# Editing a minibinder against a TipAS antibiotic-recognition domain

The starting design was a 63-residue, three-helix minibinder against a TipAS antibiotic-recognition domain-containing protein from the Parcubacteria group.

Target sequence: MEIYTEEAKQRWGHTEAFKQSQERVKQMGKAGLAKVLEEAGALTQEIAAAMKNGLAPKSEEVQKLITRHYDGLRAFYEPNLQMYRGMAKMYVDDPRFKANYENVAVGLAEYMRDGMLHYANTQEANKS

Starting binder: RFDFSRVKGLDPDEKLTAAVEFYDLATQGPERGLPDPITEDMSDEDREVATYLLFAFLFAPLQ

In silico complex, binder last:
């Protein structure tokens, strides 16, 4: 337990977000965690289907799916837009993370990145 | 099928690789006919490892 908390602090500097994740995962239980991850997988499949249907990642329909993706992070911690932009870029820039989406559908990693960055840009503009 | 016990000995970068593998299995594995790595009888220690791996995948970027 403590080694993972210390490692999260050293690696990411975000011990509060990791502590939130520990607490929220404990609260949802093992069955709840399995269900949340099943739902995350289904959402990824829905986004892949939208891509295969030719919908743009910036389209309203896809942005509704991306909104569900962003809101889904609250099962684990309270997200912010700067972190979400970082996630989007990491999922294309790191081959391991990219493979996670490419294994679902070819081109999905970049599609996800484009949709997530658009979401963040749109939400940032609304805050101003 | 995911072996949580091996994660403890990995360095932080290797743990990111494990996080991607775990997340893919947990979210896409059942649809591929693979066992769900999250079970009711998993140990509390394995759940803590799973929490770290999920955090690594879902929060990976620093600035």
């Amino acid at each position: 337990m403590e080694i993972y908390t210390e490692e999260a602090k050293q690696r990411w500097g975000h011990t509060e977000a990791f502590k939130q994740s520990q607490e929220r995962v404990k609260q949802m239980g093992k069955a709840g965690l399995a269900k949340v991850l099943e739902e995350a997988g289904a959402l990824t499949q829905e986004i892949a289907a939208a891509m295969k249907n030719g919908l743009a990642p910036k389209s309203e329909e896809v942005q509704k799916l991306i909104t569900r993706h962003y809101d889904g992070l609250r099962a684990f911690y309270e997200p912010n837009l700067q972190m979400y932009r970082g996630m989007a870029k990491m999922y294309v820039d790191d081959p391991r993370f990219k493979a996670n989406y490419e294994n679902v559908a070819v081109g999905l990693a970049e599609y996800m990145r484009d949709g997530m960055l658009h979401y963040a840009n749109t939400q940032e503009a609304n805050k101003s | 099928r995911f072996d949580f016990s091996r994660v403890k000995g990995l360095d932080p970068d290797e743990k990111l690789t494990a996080a991607v593998e775990f997340y893919d299995l947990a979210t896409q594995g059942p649809e591929r006919g693979l066992p769900d790595p999250i079970t009711e009888d998993m140990s509390d220690e394995d759940r803590e490892v799973a929490t770290y791996l999920l955090f690594a995948f879902l929060f990976a970027p620093l600035q």

The binder's second helix ran from the target's Glu7 past Arg96 and Phe97 to Leu37 and Gln45. The following loop lay against target Lys30, and the third helix presented mostly hydrophobic side chains to target Trp12, Phe18, Phe76, Tyr77 and Met90. All structures, and every judgment that an edit strengthened, weakened or preserved binding, were computed rather than measured.

## 1. Lys15→Tyr

Binder Lys15, in the second helix, formed a salt bridge with target Glu7. The Tyr15 form was predicted to grip the target much less tightly than the parent sequence. Tyrosine lay against target Tyr4 and the binder shifted, possibly because a neutral ring could not replace the charge pair.

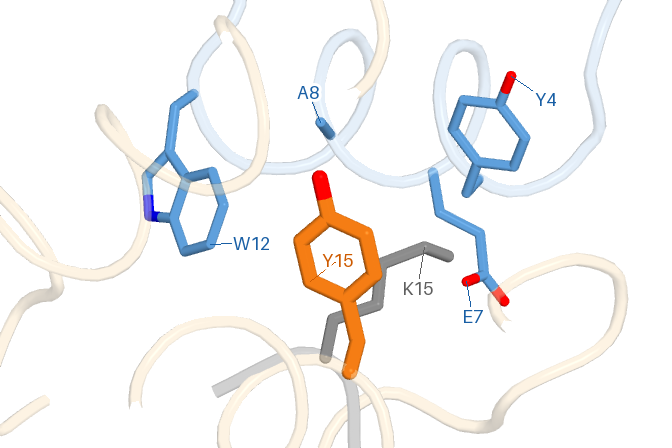
Lys15→Tyr near target Tyr4 and Glu7, with the old side chain gray, the new one orange and target residues blue. Each close-up shows one of several predicted models, with close polar atoms joined by dashes; only those that persist from model to model count as bonds in the text.

## 2. Pro12→Asp

Binder Pro12, early in the second helix, touched target Glu7 and Arg11. The Asp12 variant showed essentially unchanged predicted binding and was not kept. A new backbone hydrogen bond to Arg11 may have offset repulsion from Glu7.

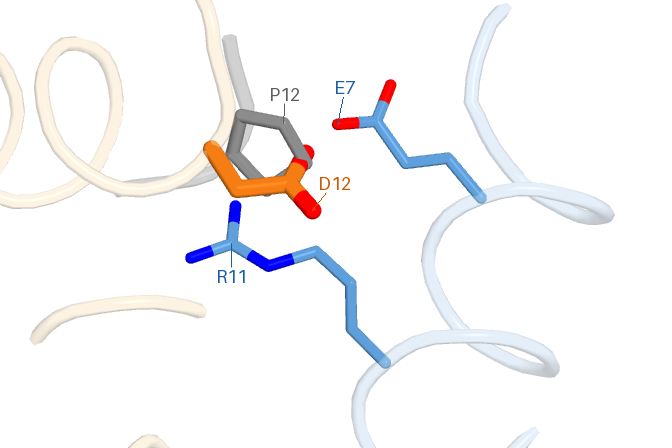
Pro12→Asp beside target Glu7 and Arg11.

## 3. Tyr52→Phe + Phe55→Gln

In the binder's third helix, Tyr52 hydrogen-bonded to target Glu7 and touched Tyr4, Ala8, Trp12 and Phe18. Binder Phe55 met target Trp12, Ala17 and Phe18. The resulting mutant was computed to be a tighter binder than the parent sequence and replaced it.

Phe52 stayed against target Tyr4, Glu7 and Ala8, while Gln55 retained target Phe18 and hydrogen-bonded to Ser21. An amide may have suited this partly polar surface, but neither edit was tested alone.

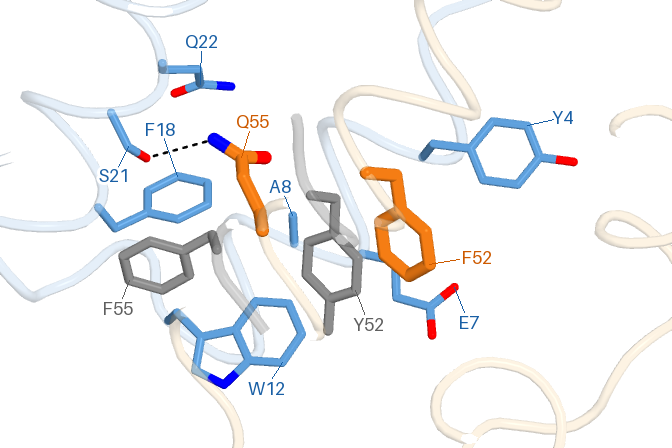
Tyr52→Phe + Phe55→Gln among target Tyr4, Glu7, Trp12, Phe18 and Ser21.

## 4. Arg47→Phe

Binder Arg47, in the third helix, rested against target Gly29 and Lys30. The Phe47 form was predicted to grip more tightly and was carried forward. The ring also reached target Leu33, and binder Asp44 gained a salt bridge with target Lys30. Added hydrophobic contact and removal of a positive charge beside that lysine may both have helped.

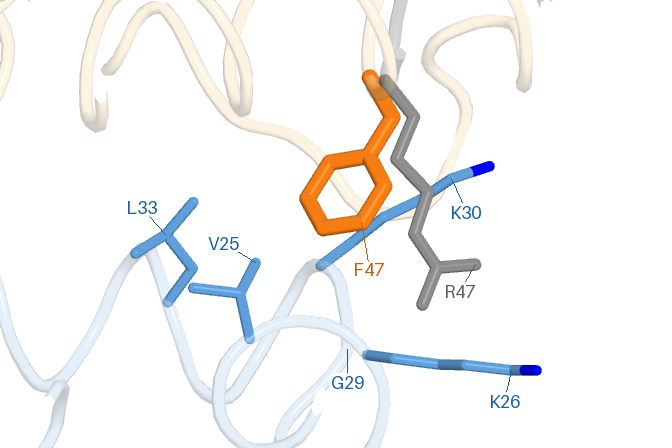
Arg47→Phe near target Val25, Gly29, Lys30 and Leu33.

## 5. Lys15→Arg

Binder Lys15 still paired with target Glu7. The Arg15 variant showed about the same modelled binding and was not kept. Arginine preserved the salt bridge and touched target Tyr4, suggesting that either positive side chain served.

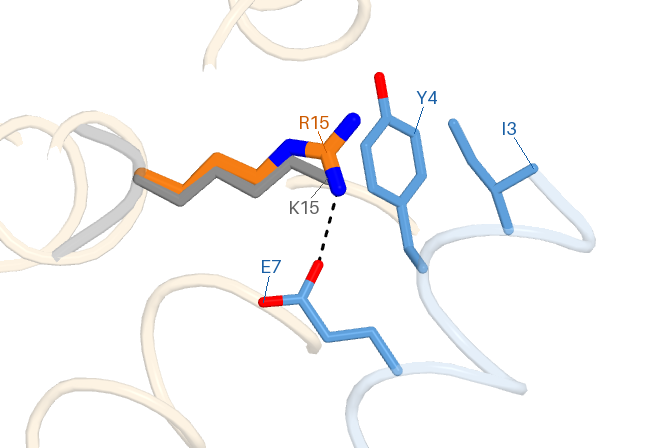
Lys15→Arg near target Ile3, Tyr4 and Glu7.

## 6. Glu40→Ile + Gln55→Met

Glu40, in the binder's loop, touched target Ala31. Binder Gln55 met target Phe18 and hydrogen-bonded to Ser21 and Gln22. This mutant was computed to be about as tight a binder as the parent sequence, which stayed. Ile40 still touched target Ala31, and Met55 lay against target Phe18 and Ser21, perhaps trading hydrogen bonds for nonpolar contact.

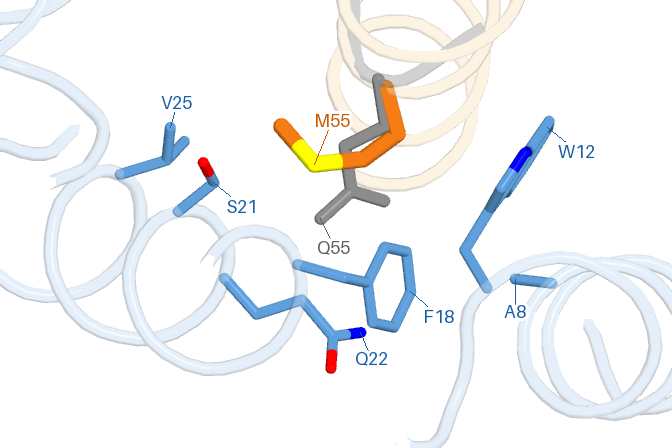
Gln55→Met near target Phe18, Ser21 and Gln22.

## 7. Arg32→Ala + Phe47→Gln

Binder Arg32, in the second helix, only grazed target Asn103, while binder Phe47 covered target Gly29, Lys30 and Leu33. The doubly edited form was predicted to grip less tightly and was dropped.

Ala32 made no lasting contact, Gln47 kept only target Lys30, and binder Asp44 lost its salt bridge. Losing the ring was the likelier cause, although the edits were not separated.

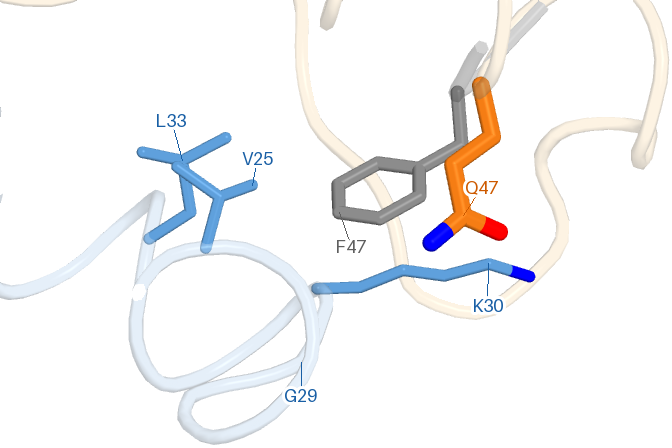
Phe47→Gln near target Val25, Gly29, Lys30 and Leu33.

## 8. Tyr23→Arg + Met42→Phe

Binder Tyr23, in the second helix, leaned on target Leu37. Met42, in the binder's loop, held target Lys30 through packing and a backbone hydrogen bond. The variant showed far poorer predicted binding and was discarded.

Phe42 preserved the loop's contacts, but Arg23 merely brushed target Leu37, Ala40 and Asn100. Binder Thr17 and Gln28 lost their hydrogen bonds to target Arg96 and Gly41, respectively. A charge beside leucine may have unsettled the helix, though Phe42 could have contributed.

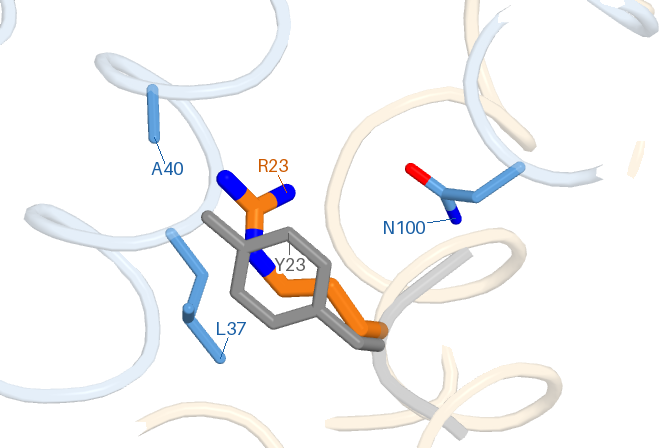
Tyr23→Arg near target Leu37, Ala40 and Asn100.

## 9. Phe22→Tyr

Binder Phe22, in the second helix, also touched target Leu37. With tyrosine there, the mutant was computed to be a far looser binder than the parent sequence. Tyr22 had no stable target contact, and binder Tyr23 also left Leu37. The added hydroxyl was probably hard to accommodate in this hydrophobic cluster.

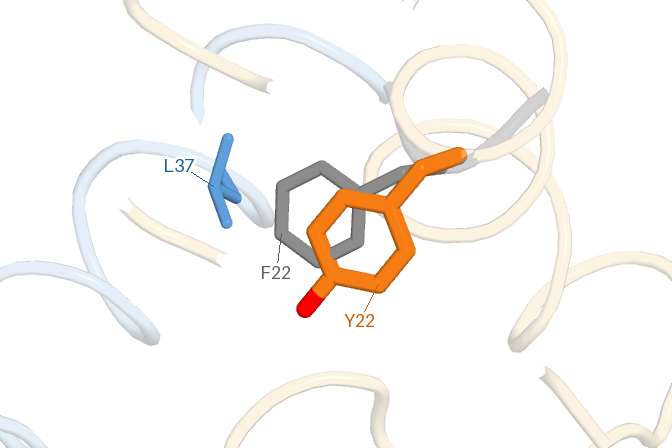
Phe22→Tyr near target Leu37.

## 10. Asp44→Ser

Binder Asp44, early in the third helix, formed a salt bridge with target Lys30. The Ser44 form was predicted to grip about as tightly and was not adopted. Serine scarcely reached the lysine, so the bridge appeared dispensable.

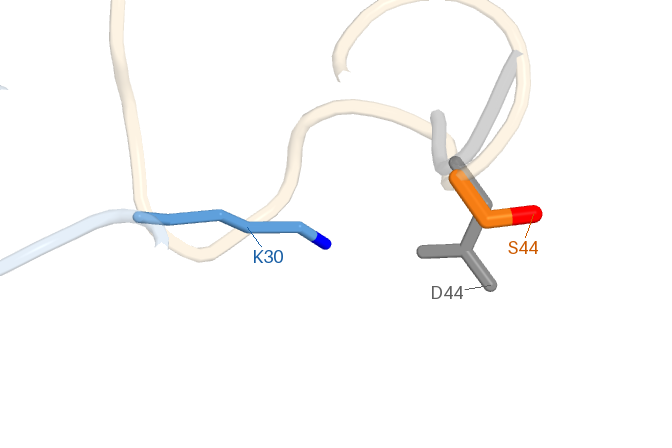
Asp44→Ser near target Lys30.

## 11. Leu58→Val

Binder Leu58, in the third helix, sat against target Phe76. The Val58 variant showed poorer modelled binding and was dropped. Valine touched target Tyr77 instead. Being shorter and β-branched, it probably suited both the site and the helix less well.

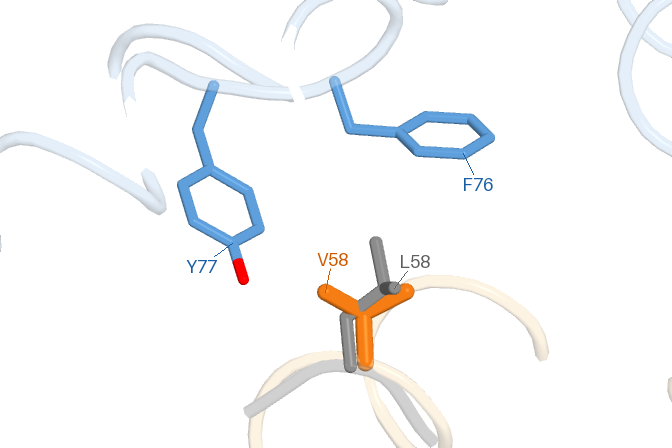
Leu58→Val beside target Phe76 and Tyr77.

## 12. Glu40→Phe

Binder Glu40 lay against target Ala31. The resulting mutant was predicted to be about as tight a binder as the parent sequence, which was retained. Phe40 only skimmed target Lys30, suggesting that this loop side chain contributed little.

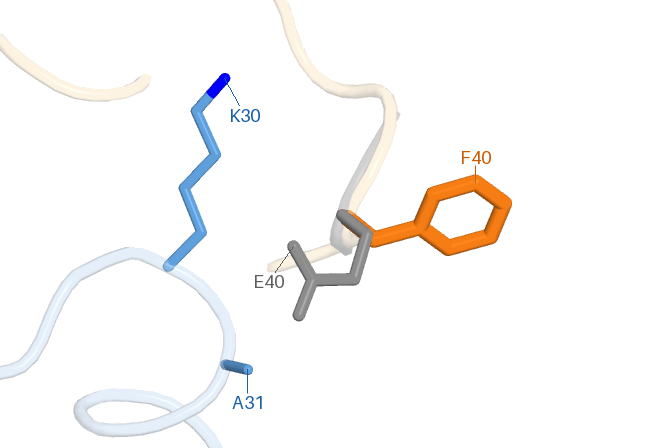
Glu40→Phe near target Lys30 and Ala31.

## 13. Ala26→Phe

Binder Ala26, in the second helix, contacted target Leu37. The Phe26 form was predicted to grip less tightly and was set aside. The ring touched target Leu37 and Glu38, but binder Thr27 moved off Leu37 toward target Gly41, Thr44 and Gln45, and binder Thr17 lost target Arg96. The extra bulk apparently disturbed the helix's fit.

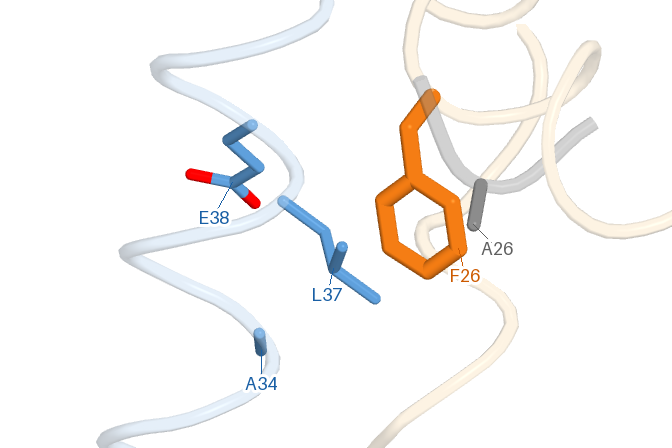
Ala26→Phe near target Ala34, Leu37 and Glu38.

## 14. Phe59→Tyr + Pro61→Arg

Late in the third helix, binder Phe59 nestled among target Trp12, Ala17, Phe18, Ser21 and Tyr77. Binder Pro61 touched target Met87, Met90 and Phe97. The variant showed poorer predicted binding and was not kept.

Tyr59 gained hydrogen bonds to target Ser21 and the Ala17 backbone, while Arg61 retained only target Met90. Burying either a hydroxyl or a charge could have been costly, and their effects could not be separated.

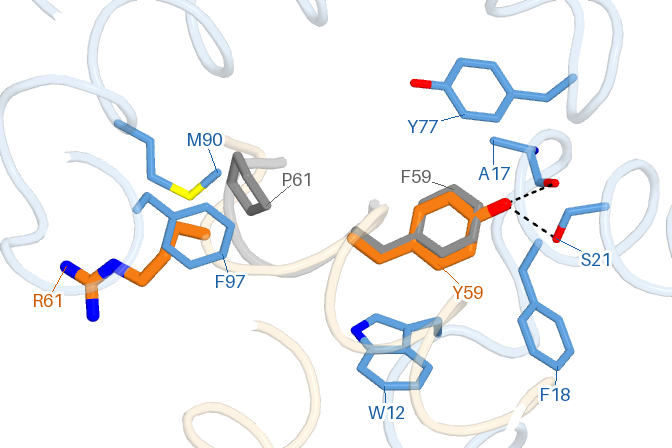
Phe59→Tyr + Pro61→Arg among target Trp12, Ala17, Ser21, Tyr77 and Met90.

## 15. Pro61→His

Binder Pro61, against target Met87, Met90 and Phe97, was next edited alone. The mutant was computed to be a tighter binder and became the parent sequence. Histidine contacted target Met83, Gly86, Met87 and Met90 and hydrogen-bonded to the Met83 backbone. Its compact ring probably filled this methionine-rich site while satisfying a polar backbone group.

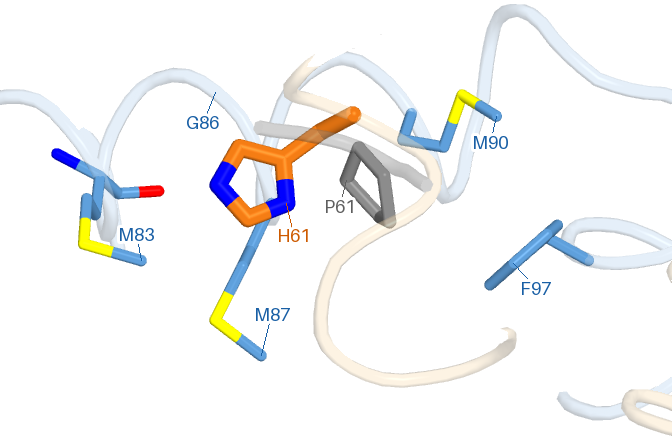
Pro61→His among target Met83, Gly86, Met87 and Met90.

## 16. Phe52→Lys

Binder Phe52 rested on target Tyr4 and Ala8. The Lys52 form was predicted to grip about as tightly and was not adopted. Lysine found no consistent partner, and binder Lys15 lost its salt bridge. Gains elsewhere, including binder Leu62 against target His14, may have compensated, but the contacts did not clearly explain the result.

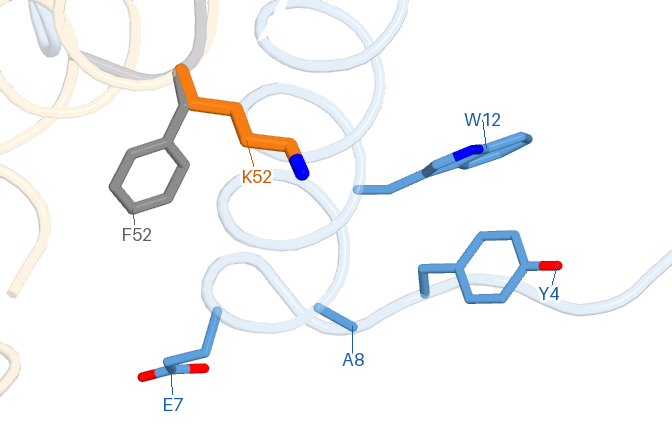
Phe52→Lys near target Tyr4, Glu7, Ala8 and Trp12.

## 17. Lys8→Glu

Binder Lys8, in the first helix, made a backbone hydrogen bond to target Tyr4. The Glu8 variant showed essentially unchanged predicted binding and was not kept. The bond survived the charge reversal, presumably because it did not involve the binder's side chain.

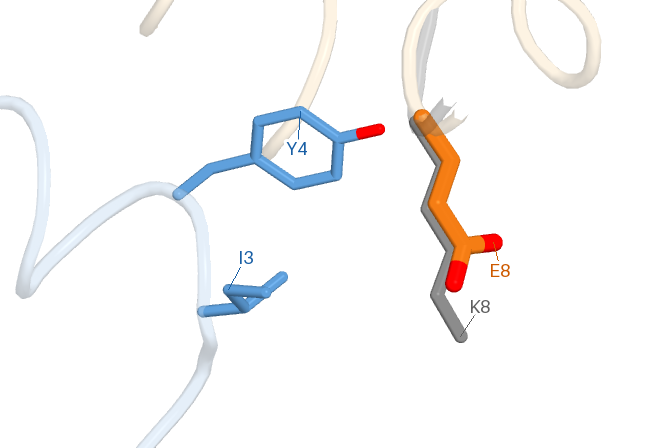
Lys8→Glu near target Ile3 and Tyr4.

## The final design

The best design carried Arg47→Phe + Tyr52→Phe + Phe55→Gln + Pro61→His. It was predicted to bind far better than the starting design, with a confidently modelled interface.

Final binder: RFDFSRVKGLDPDEKLTAAVEFYDLATQGPERGLPDPITEDMSDEDFEVATFLLQAFLFAHLQ

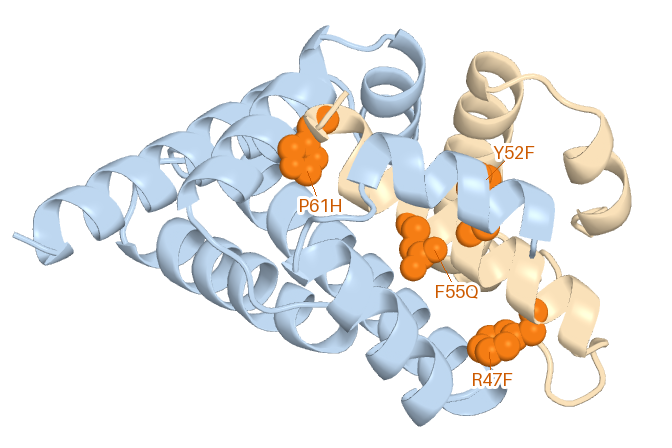
The final complex, with the target pale blue, the binder pale orange and side chains differing from the start as orange spheres.

## What this target wanted from a binder

The predictions favored a hydrophobic ring at binder position 47, facing target Lys30 and Leu33, and histidine at 61, beside target Met83. Around target Leu37 they favored keeping binder Phe22 and the small Ala26, and against target Phe76 they preferred leucine at 58. Position 15 accepted lysine or arginine opposite target Glu7, although one mutant lost that salt bridge without evident cost. Support for binder Tyr23, Phe59 and glutamine or methionine at 55 came only from paired edits.

Binder positions 8, 12, 40, 44 and 52 tolerated the replacements tried. The predictions argued most strongly against tyrosine at 15 or 22 and against Tyr23→Arg + Met42→Phe. They also disfavored bulk at 26, valine at 58 and, less certainly, glutamine at 47 or arginine at 61.